Nanobody mutations at a predicted interface with YgiN

The target was quinol monooxygenase YgiN from Alphaproteobacteria.

Target sequence: MSKARLLVELDVIPDQADAFVAMFLSEFVSRSRTEDGCEQYELWRDPANPAKMTIIEVWRDQAALDVHLSQSWFGDWAPKMEAMQATPLVVRALASVED

Starting nanobody, numbered sequentially along the chain: EVQLVESGGGLVQPGGSLRLSCAASGFTLKYYAMSWVRQAPGKGLEWIGRIALYGVTAYNPSLKSLVTISRDNSKNTLYLQMNSLRAEDTATYYCARVKDAIEGTPEEEIKNLDYWGQGTTVTVSS

The two are predicted to dock like this:
């Protein structure tokens, strides 16, 4: 089974960008990194436009990602995340050319 | 209060199709993973499948070709479509919300459910 690799792009409401980073690190990054099969989970932001952000995810396989997307804590925090977004998430599923 | 109410069960002929509904209240369905589970008379619980965020589904391999899970977020409602029904599909069907998912067997999937509906009964009879 190949790895699940995602780039998840979002625009945050500009005056909430720093609060979003603090919330995302505290509630999403910390929990996601403890999950079996999580190989990478990071939040990156565009230095020229700090409200434009990308979540970088690598999971052992699709099954590990499916479990991550099934956690109730994700649902508990998703509305707070969504309220800080200026645009919907854009999820890009990718494969490494070296896989 | 979290509530799940299944409907759409009833009598159906072998080979027929049926769509079950699960109306959710007290939470916004699209943010949570949901499972369907069934229990045939005199048998244990059998996990059918789940649907997670972004519509990602997983199914019990023994049932994968017979069932489809979907949802309509605007109605806060989960669905189970069943096709080519057989007498052995006679059961009470439950929807349930996923709690702390782990990668596991169909038996382990059932242990990770925290809120259950009361069930709707499907009878497949010739």
């Amino acid at each position: 089974m190949s790895k699940a690799r995602l780039l998840v792009e979002l625009d945050v409401i500009p005056d909430q960008a720093d609060a979003f980073v603090a919330m995302f690190l505290s509630e999403f990054v910390s929990r996601s990194r403890t999950e079996d099969g999580c190989e990478q989970y990071e939040l990156w932001r565009d230095p020229a436009n700090p409200a434009k952000m990308t979540i970088i995810e690598v999971w052992r396989d699709q099954a590990a990602l499916d479990v991550h997307l099934s956690q109730s804590w994700f649902g508990d925090w998703a509305p707070k995340m969504e309220a800080m977004q200026a645009t919907p998430l854009v999820v890009r599923a990718l494969a490494s050319v070296e896989d | 209060e979290v509530q799940l109410v299944e409907s759409g069960g009833g009598l159906v002929q072998p080979g027929g199709s049926l769509r079950l509904s699960c109306a959710a209240s007290g939470f916004t369905l699209k943010y949570y993973a949901m499972s369907w589970v069934r229990q045939a008379p005199g048998k244990g619980l059998e996990w059918i499948g789940r649907i997670a965020l972004y519509g990602v589904t997983a199914y019990n391999p023994s049932l994968k070709s017979l069932v489809t899970i979907s949802r309509d977020n605007s109605k806060n409602t989960l669905y189970l479509q069943m096709n080519s029904l057989r007498a052995e599909d006679t059961a009470t069907y439950y929807c349930a919300r996923v709690k702390d998912a782990i990668e596991g067997t169909p038996e382990e999937e059932i242990k990770n459910l925290d809120y259950w509906g009361q069930g709707t009964t499907v009878t497949v009879s010739s």

Every structure and binding effect described here was computed, not measured.

Candidate 1 introduced Y32D, L53I, Y54W and E103H into the starting nanobody. Tyr32 had hydrogen-bonded to target Asp76, Leu53 and Tyr54 had touched target Leu69, and Glu103 had formed a salt bridge with target Arg60. Predicted affinity fell. Trp54 gained hydrophobic contacts, but Ile53 lacked a backbone hydrogen bond that leucine had made, His103 lost the salt bridge, and Asp32 sat near target Asp76, probably repelling it.

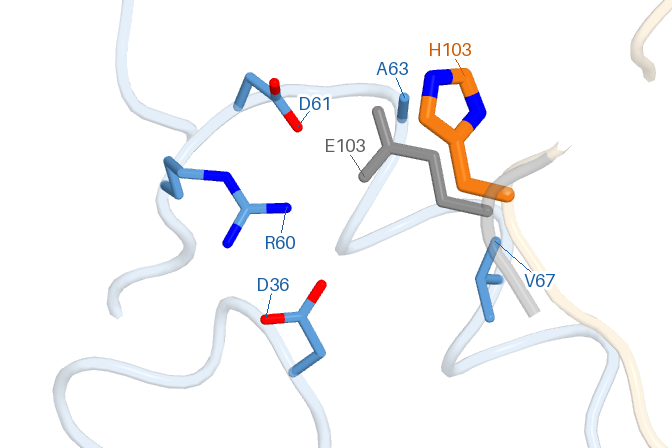
E103H beside target Arg60, Ala63 and Val67, with the old side chain gray, the new one orange and target residues blue. Each close-up shows one of several predicted models, with close polar atoms joined by dashes; a bond that most other predictions lack is treated as absent in the text.

Candidate 2 replaced the partners of target Asp76 and Arg60 through Y32R and E103Y. It was less likely to bind, by the model. Arg32 paired with target Asp76, while Tyr103 touched only target Val67. The new salt bridge apparently did not repay the loss of the old one and of Tyr32's packing.

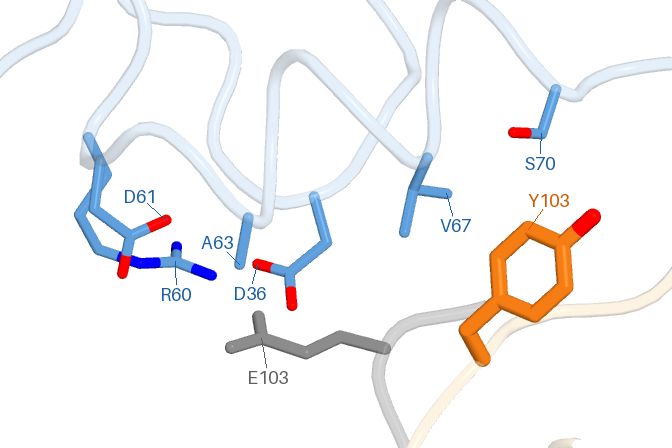
E103Y near target Asp36, Arg60, Asp61 and Val67.

In candidate 3, Y32N removed the ring lying against target Ser72 and Gly75, and V56A shortened a side chain touching target Asp66. Predicted affinity dropped. Asn32 made no lasting contact and Ala56 only grazed the target, suggesting that both were too short.

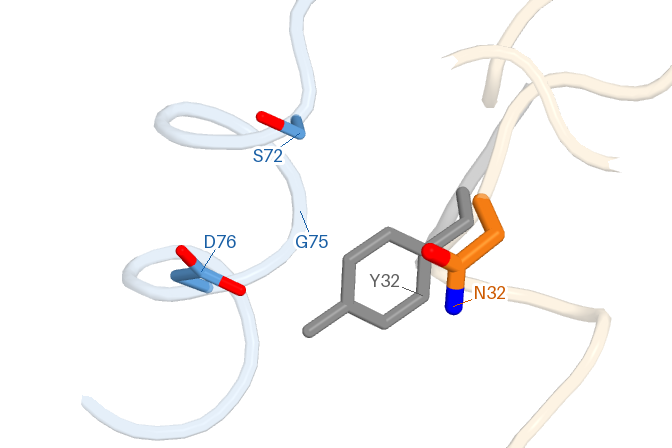
Y32N with target Ser72, Gly75 and Asp76.

Candidate 4 combined A52Q and Y54L, both beside target Leu69, with K99L and A101W, where the backbone bonded to target Ser72 and Gln71, respectively. The model judged binding less likely. Gln52 gained a hydrogen bond to target Asp66 and the backbone bonds survived, but binder Tyr31 lost some packing and Tyr32 its hydrogen bond. The added bulk may have shifted CDR1, the first binding loop.

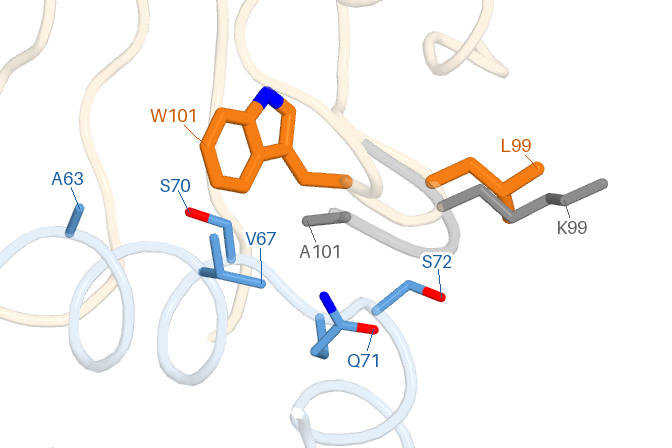
A101W and K99L beside target Val67, Gln71 and Ser72.

Candidate 5 carried Y31F and A33Y. Tyr31 had hydrogen-bonded to target Glu82, and Ala33 had rested against target Ser70. Predicted affinity fell sharply, and no reliable binding pose emerged. Loss of the hydroxyl at 31 or crowding at 33 could have been responsible.

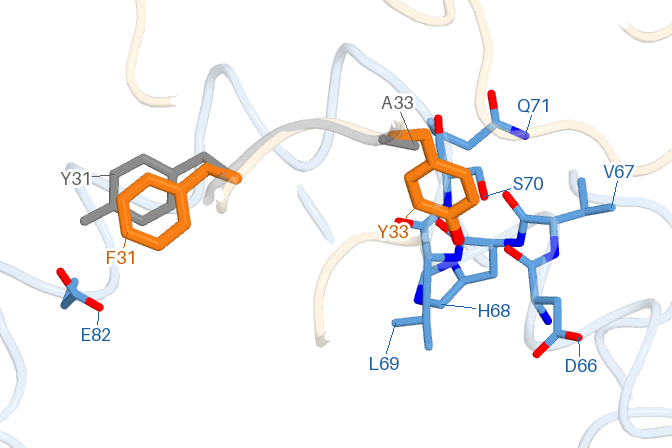
Y31F and A33Y laid onto the earlier design's pose, near target Ser70 and Glu82.

Candidate 6 made A52H, at an alanine touching target Leu69 and Ser70, and I102G, at an isoleucine that only brushed target Val67. Predicted affinity rose, and this candidate replaced the starting design as the current lead. His52 kept alanine's contacts and added packing and a hydrogen bond with target Asp66. That fuller fit plausibly outweighed a backbone bond lost at binder Leu53, although Gly102 may also have contributed.

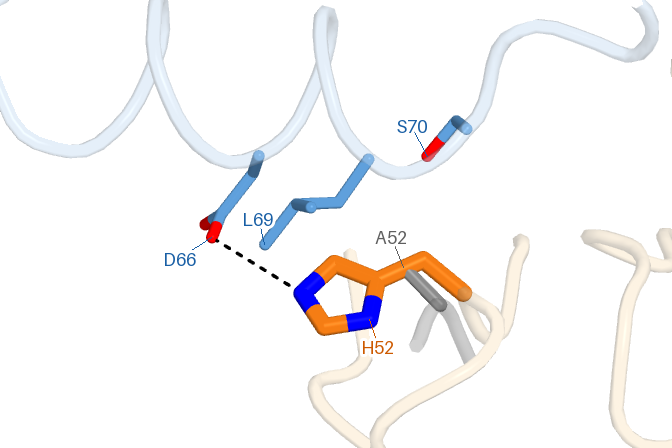
A52H with target Asp66, Leu69 and Ser70.

In candidate 7, H52V replaced the histidine facing target Asp66, and Y54M the tyrosine on target Leu69. By the model, it was far less likely to bind than the current lead. Val52 no longer reached target Asp66, a probable cost, and Met54 touched target Val91 instead of Leu69.

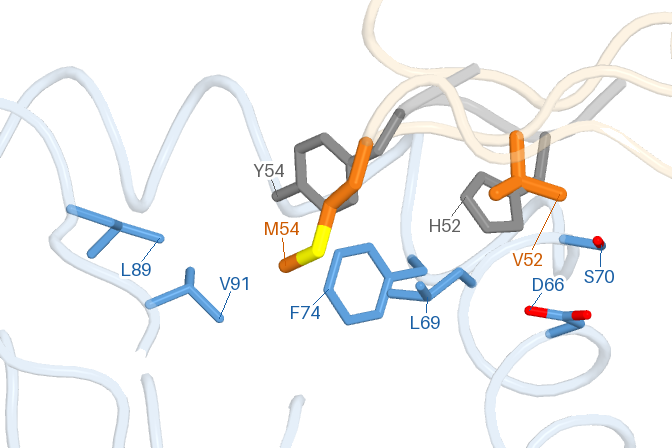
H52V and Y54M near target Asp66, Leu69 and Val91.

Candidate 8 comprised H52A, G102P, E103A and E109Q. His52 and Glu103 had engaged target Asp66 and Arg60, whereas Gly102 and Glu109 had little or no contact. A large fall in predicted affinity followed. Both polar interactions disappeared, along with the packing of binder Ala101, and new contacts in CDR2 seemingly could not compensate.

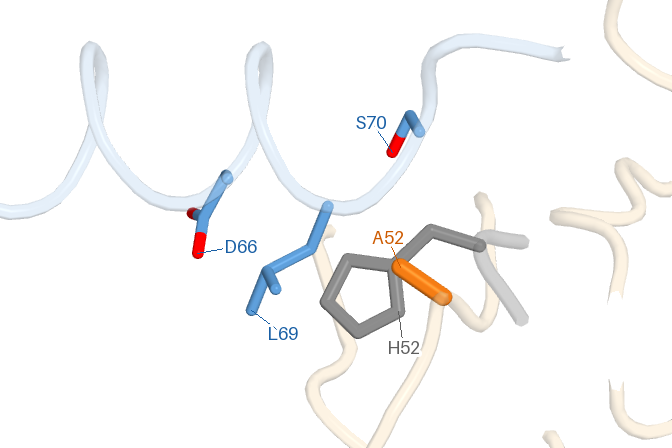
H52A beside target Asp66, Leu69 and Ser70.

Candidate 9 introduced two glycines: Y54G removed a ring touching target Leu69, and N112G altered a residue without stable contact. The model found it more likely to bind, and it became the current lead. Neither glycine held a contact, and binder Lys99 lost one hydrogen bond, so the contacts did not explain the gain.

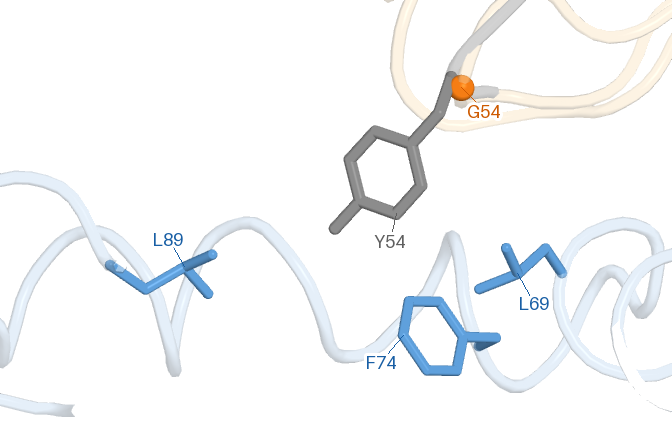
Y54G with target Leu69, Phe74 and Leu89.

Candidate 10 carried Y31W, R50F, V98Y and K99R. Tyr31 and Arg50 had hydrogen-bonded to target Glu82 and Ser70; Val98 had skimmed target Ser72, to which the Lys99 backbone bonded. Predicted affinity fell steeply. Tyr98 stayed marginal and Arg99 kept the backbone bond, but Trp31 retained only target Ala78 and Pro79, and Phe50 lost contact. The two missing side-chain hydrogen bonds were a likely cause.

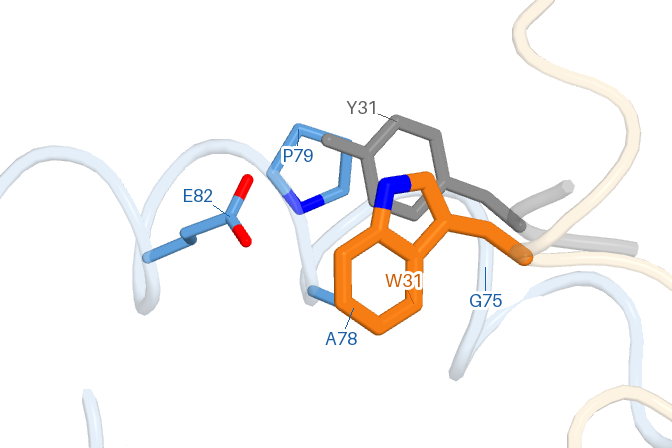
Y31W against target Gly75, Ala78, Pro79 and Glu82.

Candidate 11 combined G55D, K99H, D100S and E108A. Of the original residues, only Lys99 had made firm contact, backbone to backbone with target Ser72. Predicted affinity rose, and all four mutations entered the current lead. His99 kept that bond and added one from its side chain to the same serine, while binder Glu103 gained packing with target Val67. These additions may have helped, but binder His52 and Ala101 each lost a hydrogen bond, and no mutation was tested alone.

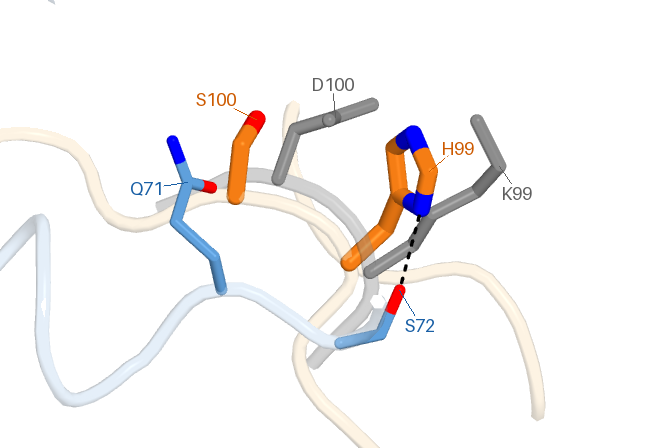
K99H and D100S beside target Gln71 and Ser72.

In candidate 12, Y32R replaced the ring covering target Ser72, Gly75 and Asp76, and L53V shortened the leucine against target Leu69 and Phe74. Binding became less likely, by the model. Arg32 formed a salt bridge with target Asp76, but Val53 no longer reached target Phe74. Reduced packing at both positions may have outweighed the charge pairing.

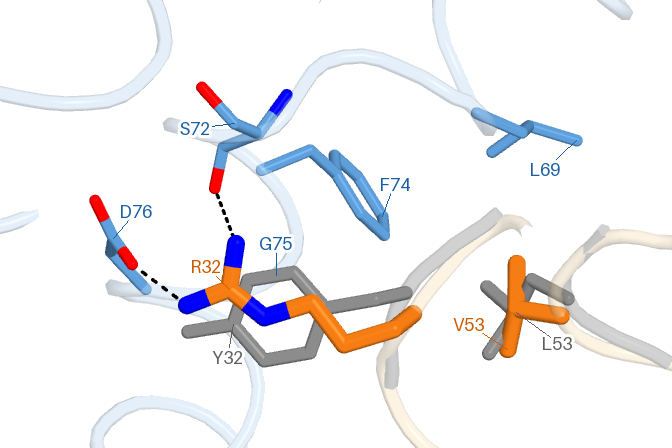
Y32R and L53V with target Leu69, Phe74 and Asp76.

Candidate 13 paired Y31T with A101Y. Tyr31 had lain along the target helix from Gly75 to Glu82, and Ala101 had touched target Val67. Predicted affinity dropped greatly, and the nanobody could not be placed with confidence. Threonine was probably too small to cover the helix, and Tyr101 may have been hard to accommodate.

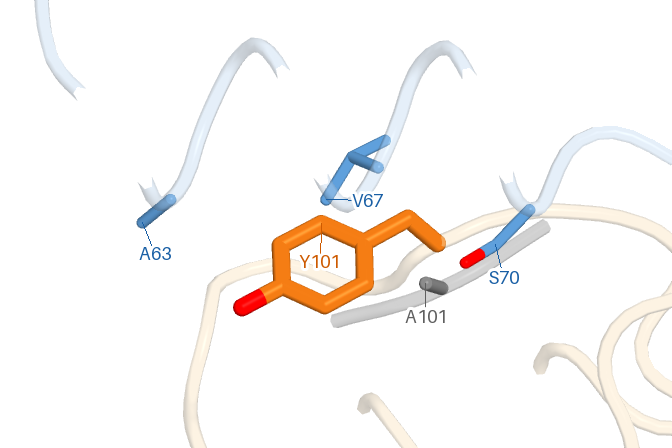
A101Y laid onto the earlier design's pose, near target Ala63, Val67 and Ser70.

Candidate 14 made Y31K, R50S, L53Y and A101T, at residues whose target partners included Glu82, Ser70, Phe74 and Val67, respectively. The model rated it much less likely to bind and gave no dependable pose. With contacts altered in all three binding loops, the cause could not be localized.

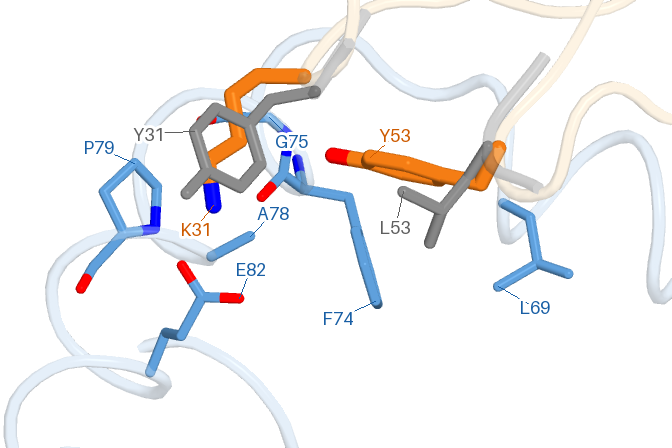
Y31K and L53Y laid onto the earlier design's pose, beside target Leu69, Phe74 and Glu82.

Candidate 15 applied Y32R and E103Y to the current lead, where Tyr32 and Glu103 still engaged target Asp76 and Arg60. Predicted affinity fell, as it had in candidate 2. Arg32 again paired with the aspartate, and Tyr103 now touched target Ala63, Ala64 and Val67 and bonded to the backbone of target Asp36. Even so, the original pair appeared to suit the site better.

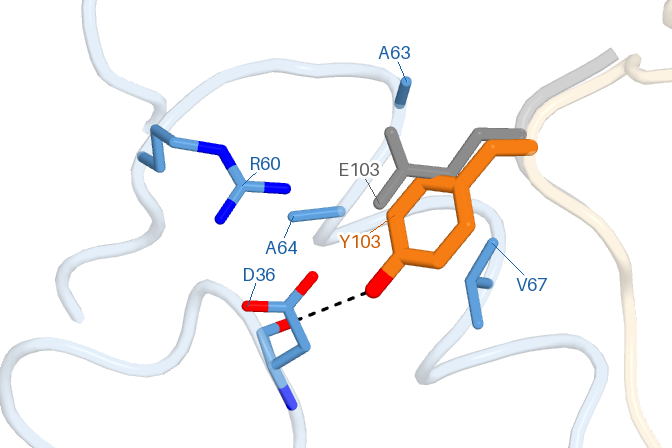
E103Y among target Asp36, Arg60, Ala63, Ala64 and Val67.

In candidate 16, Y31R and R50W replaced the hydrogen-bond partners of target Glu82 and Ser70. The fall in predicted affinity was large, and the pose was uncertain. Arginine could in principle pair with glutamate, but losing the ring at 31 or the polar contact at 50 may have mattered more.

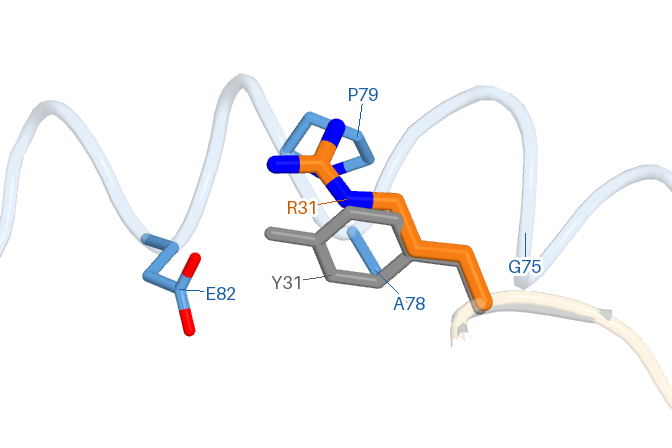
Y31R laid onto the earlier design's pose, with target Gly75, Ala78, Pro79 and Glu82.

Candidate 17 carried H52A, V56T, H99K and G102P. His52 had rested on target Asp66, Leu69 and Ser70, His99 had bonded to target Ser72, and the other two had little or no contact. It was far less likely to bind, by the model. Ala52 scarcely reached the target, Lys99 bonded only through its backbone, and binder Glu103 lost its packing. As in candidate 8, the smaller residue at 52 or a loop stiffened by Pro102 could have accounted for this.

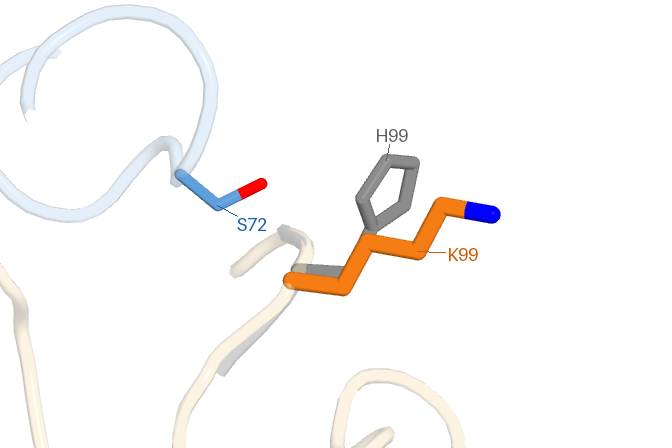
H99K beside target Ser72.

Candidate 18 introduced H99Y and A101Y, at residues contacting target Ser72 and Val67. Predicted affinity fell markedly. Tyr99 kept backbone bonding but lacked histidine's side-chain bond, while Tyr101 touched target Val67 and Ser70. These modest changes did not explain so large a fall, though two bulky rings may have strained CDR3.

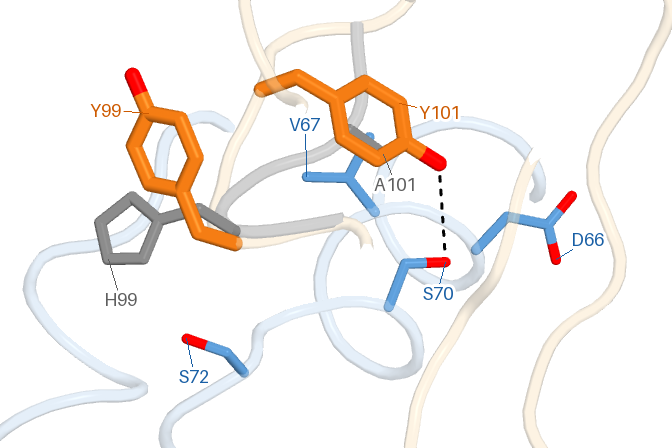
A101Y and H99Y near target Val67, Ser70 and Ser72.

The best design overall was candidate 11, with a predicted affinity far above that of the starting nanobody and a confidently modelled interface. It carried A52H, Y54G, G55D, K99H, D100S, I102G, E108A and N112G.

Final sequence: EVQLVESGGGLVQPGGSLRLSCAASGFTLKYYAMSWVRQAPGKGLEWIGRIHLGDVTAYNPSLKSLVTISRDNSKNTLYLQMNSLRAEDTATYYCARVHSAGEGTPEAEIKGLDYWGQGTTVTVSS

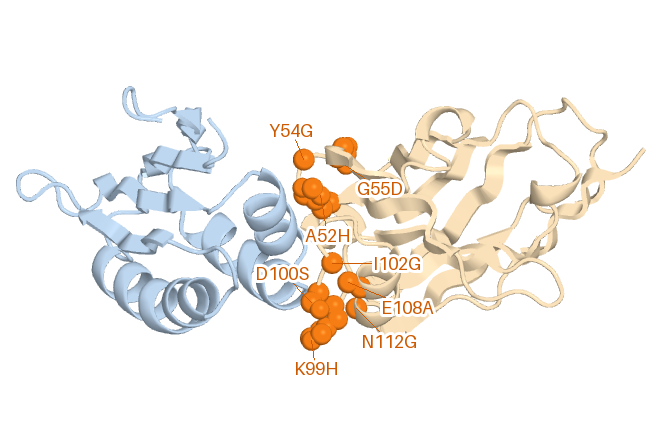
The final complex, with the target pale blue, the binder pale orange and side chains that differ from the start as orange spheres.

Taken together, the predictions favored tyrosines at binder positions 31 and 32, combining ring packing along the target helix with hydrogen bonds to target Glu82 and Asp76. They favored a small Ala33 and a hydrogen-bonding Arg50 at target Ser70, a histidine at 52 spanning target Asp66, Leu69 and Ser70, and a hydrophobic Leu53 against target Leu69 and Phe74. In CDR3, the preferred residues were His99, bonding to target Ser72 through backbone and side chain, a small Ala101 on target Val67, and Glu103 paired with target Arg60 despite the nearby target Asp36 and Asp61. Binder position 54 needed no side chain.

The predictions disfavored candidates that replaced binder Tyr31, Tyr32, Arg50, Leu53 or Glu103, shrank His52, enlarged Ala33 or Ala101, or placed proline at 102. Because every candidate carried several mutations, these preferences for individual positions remained inferences.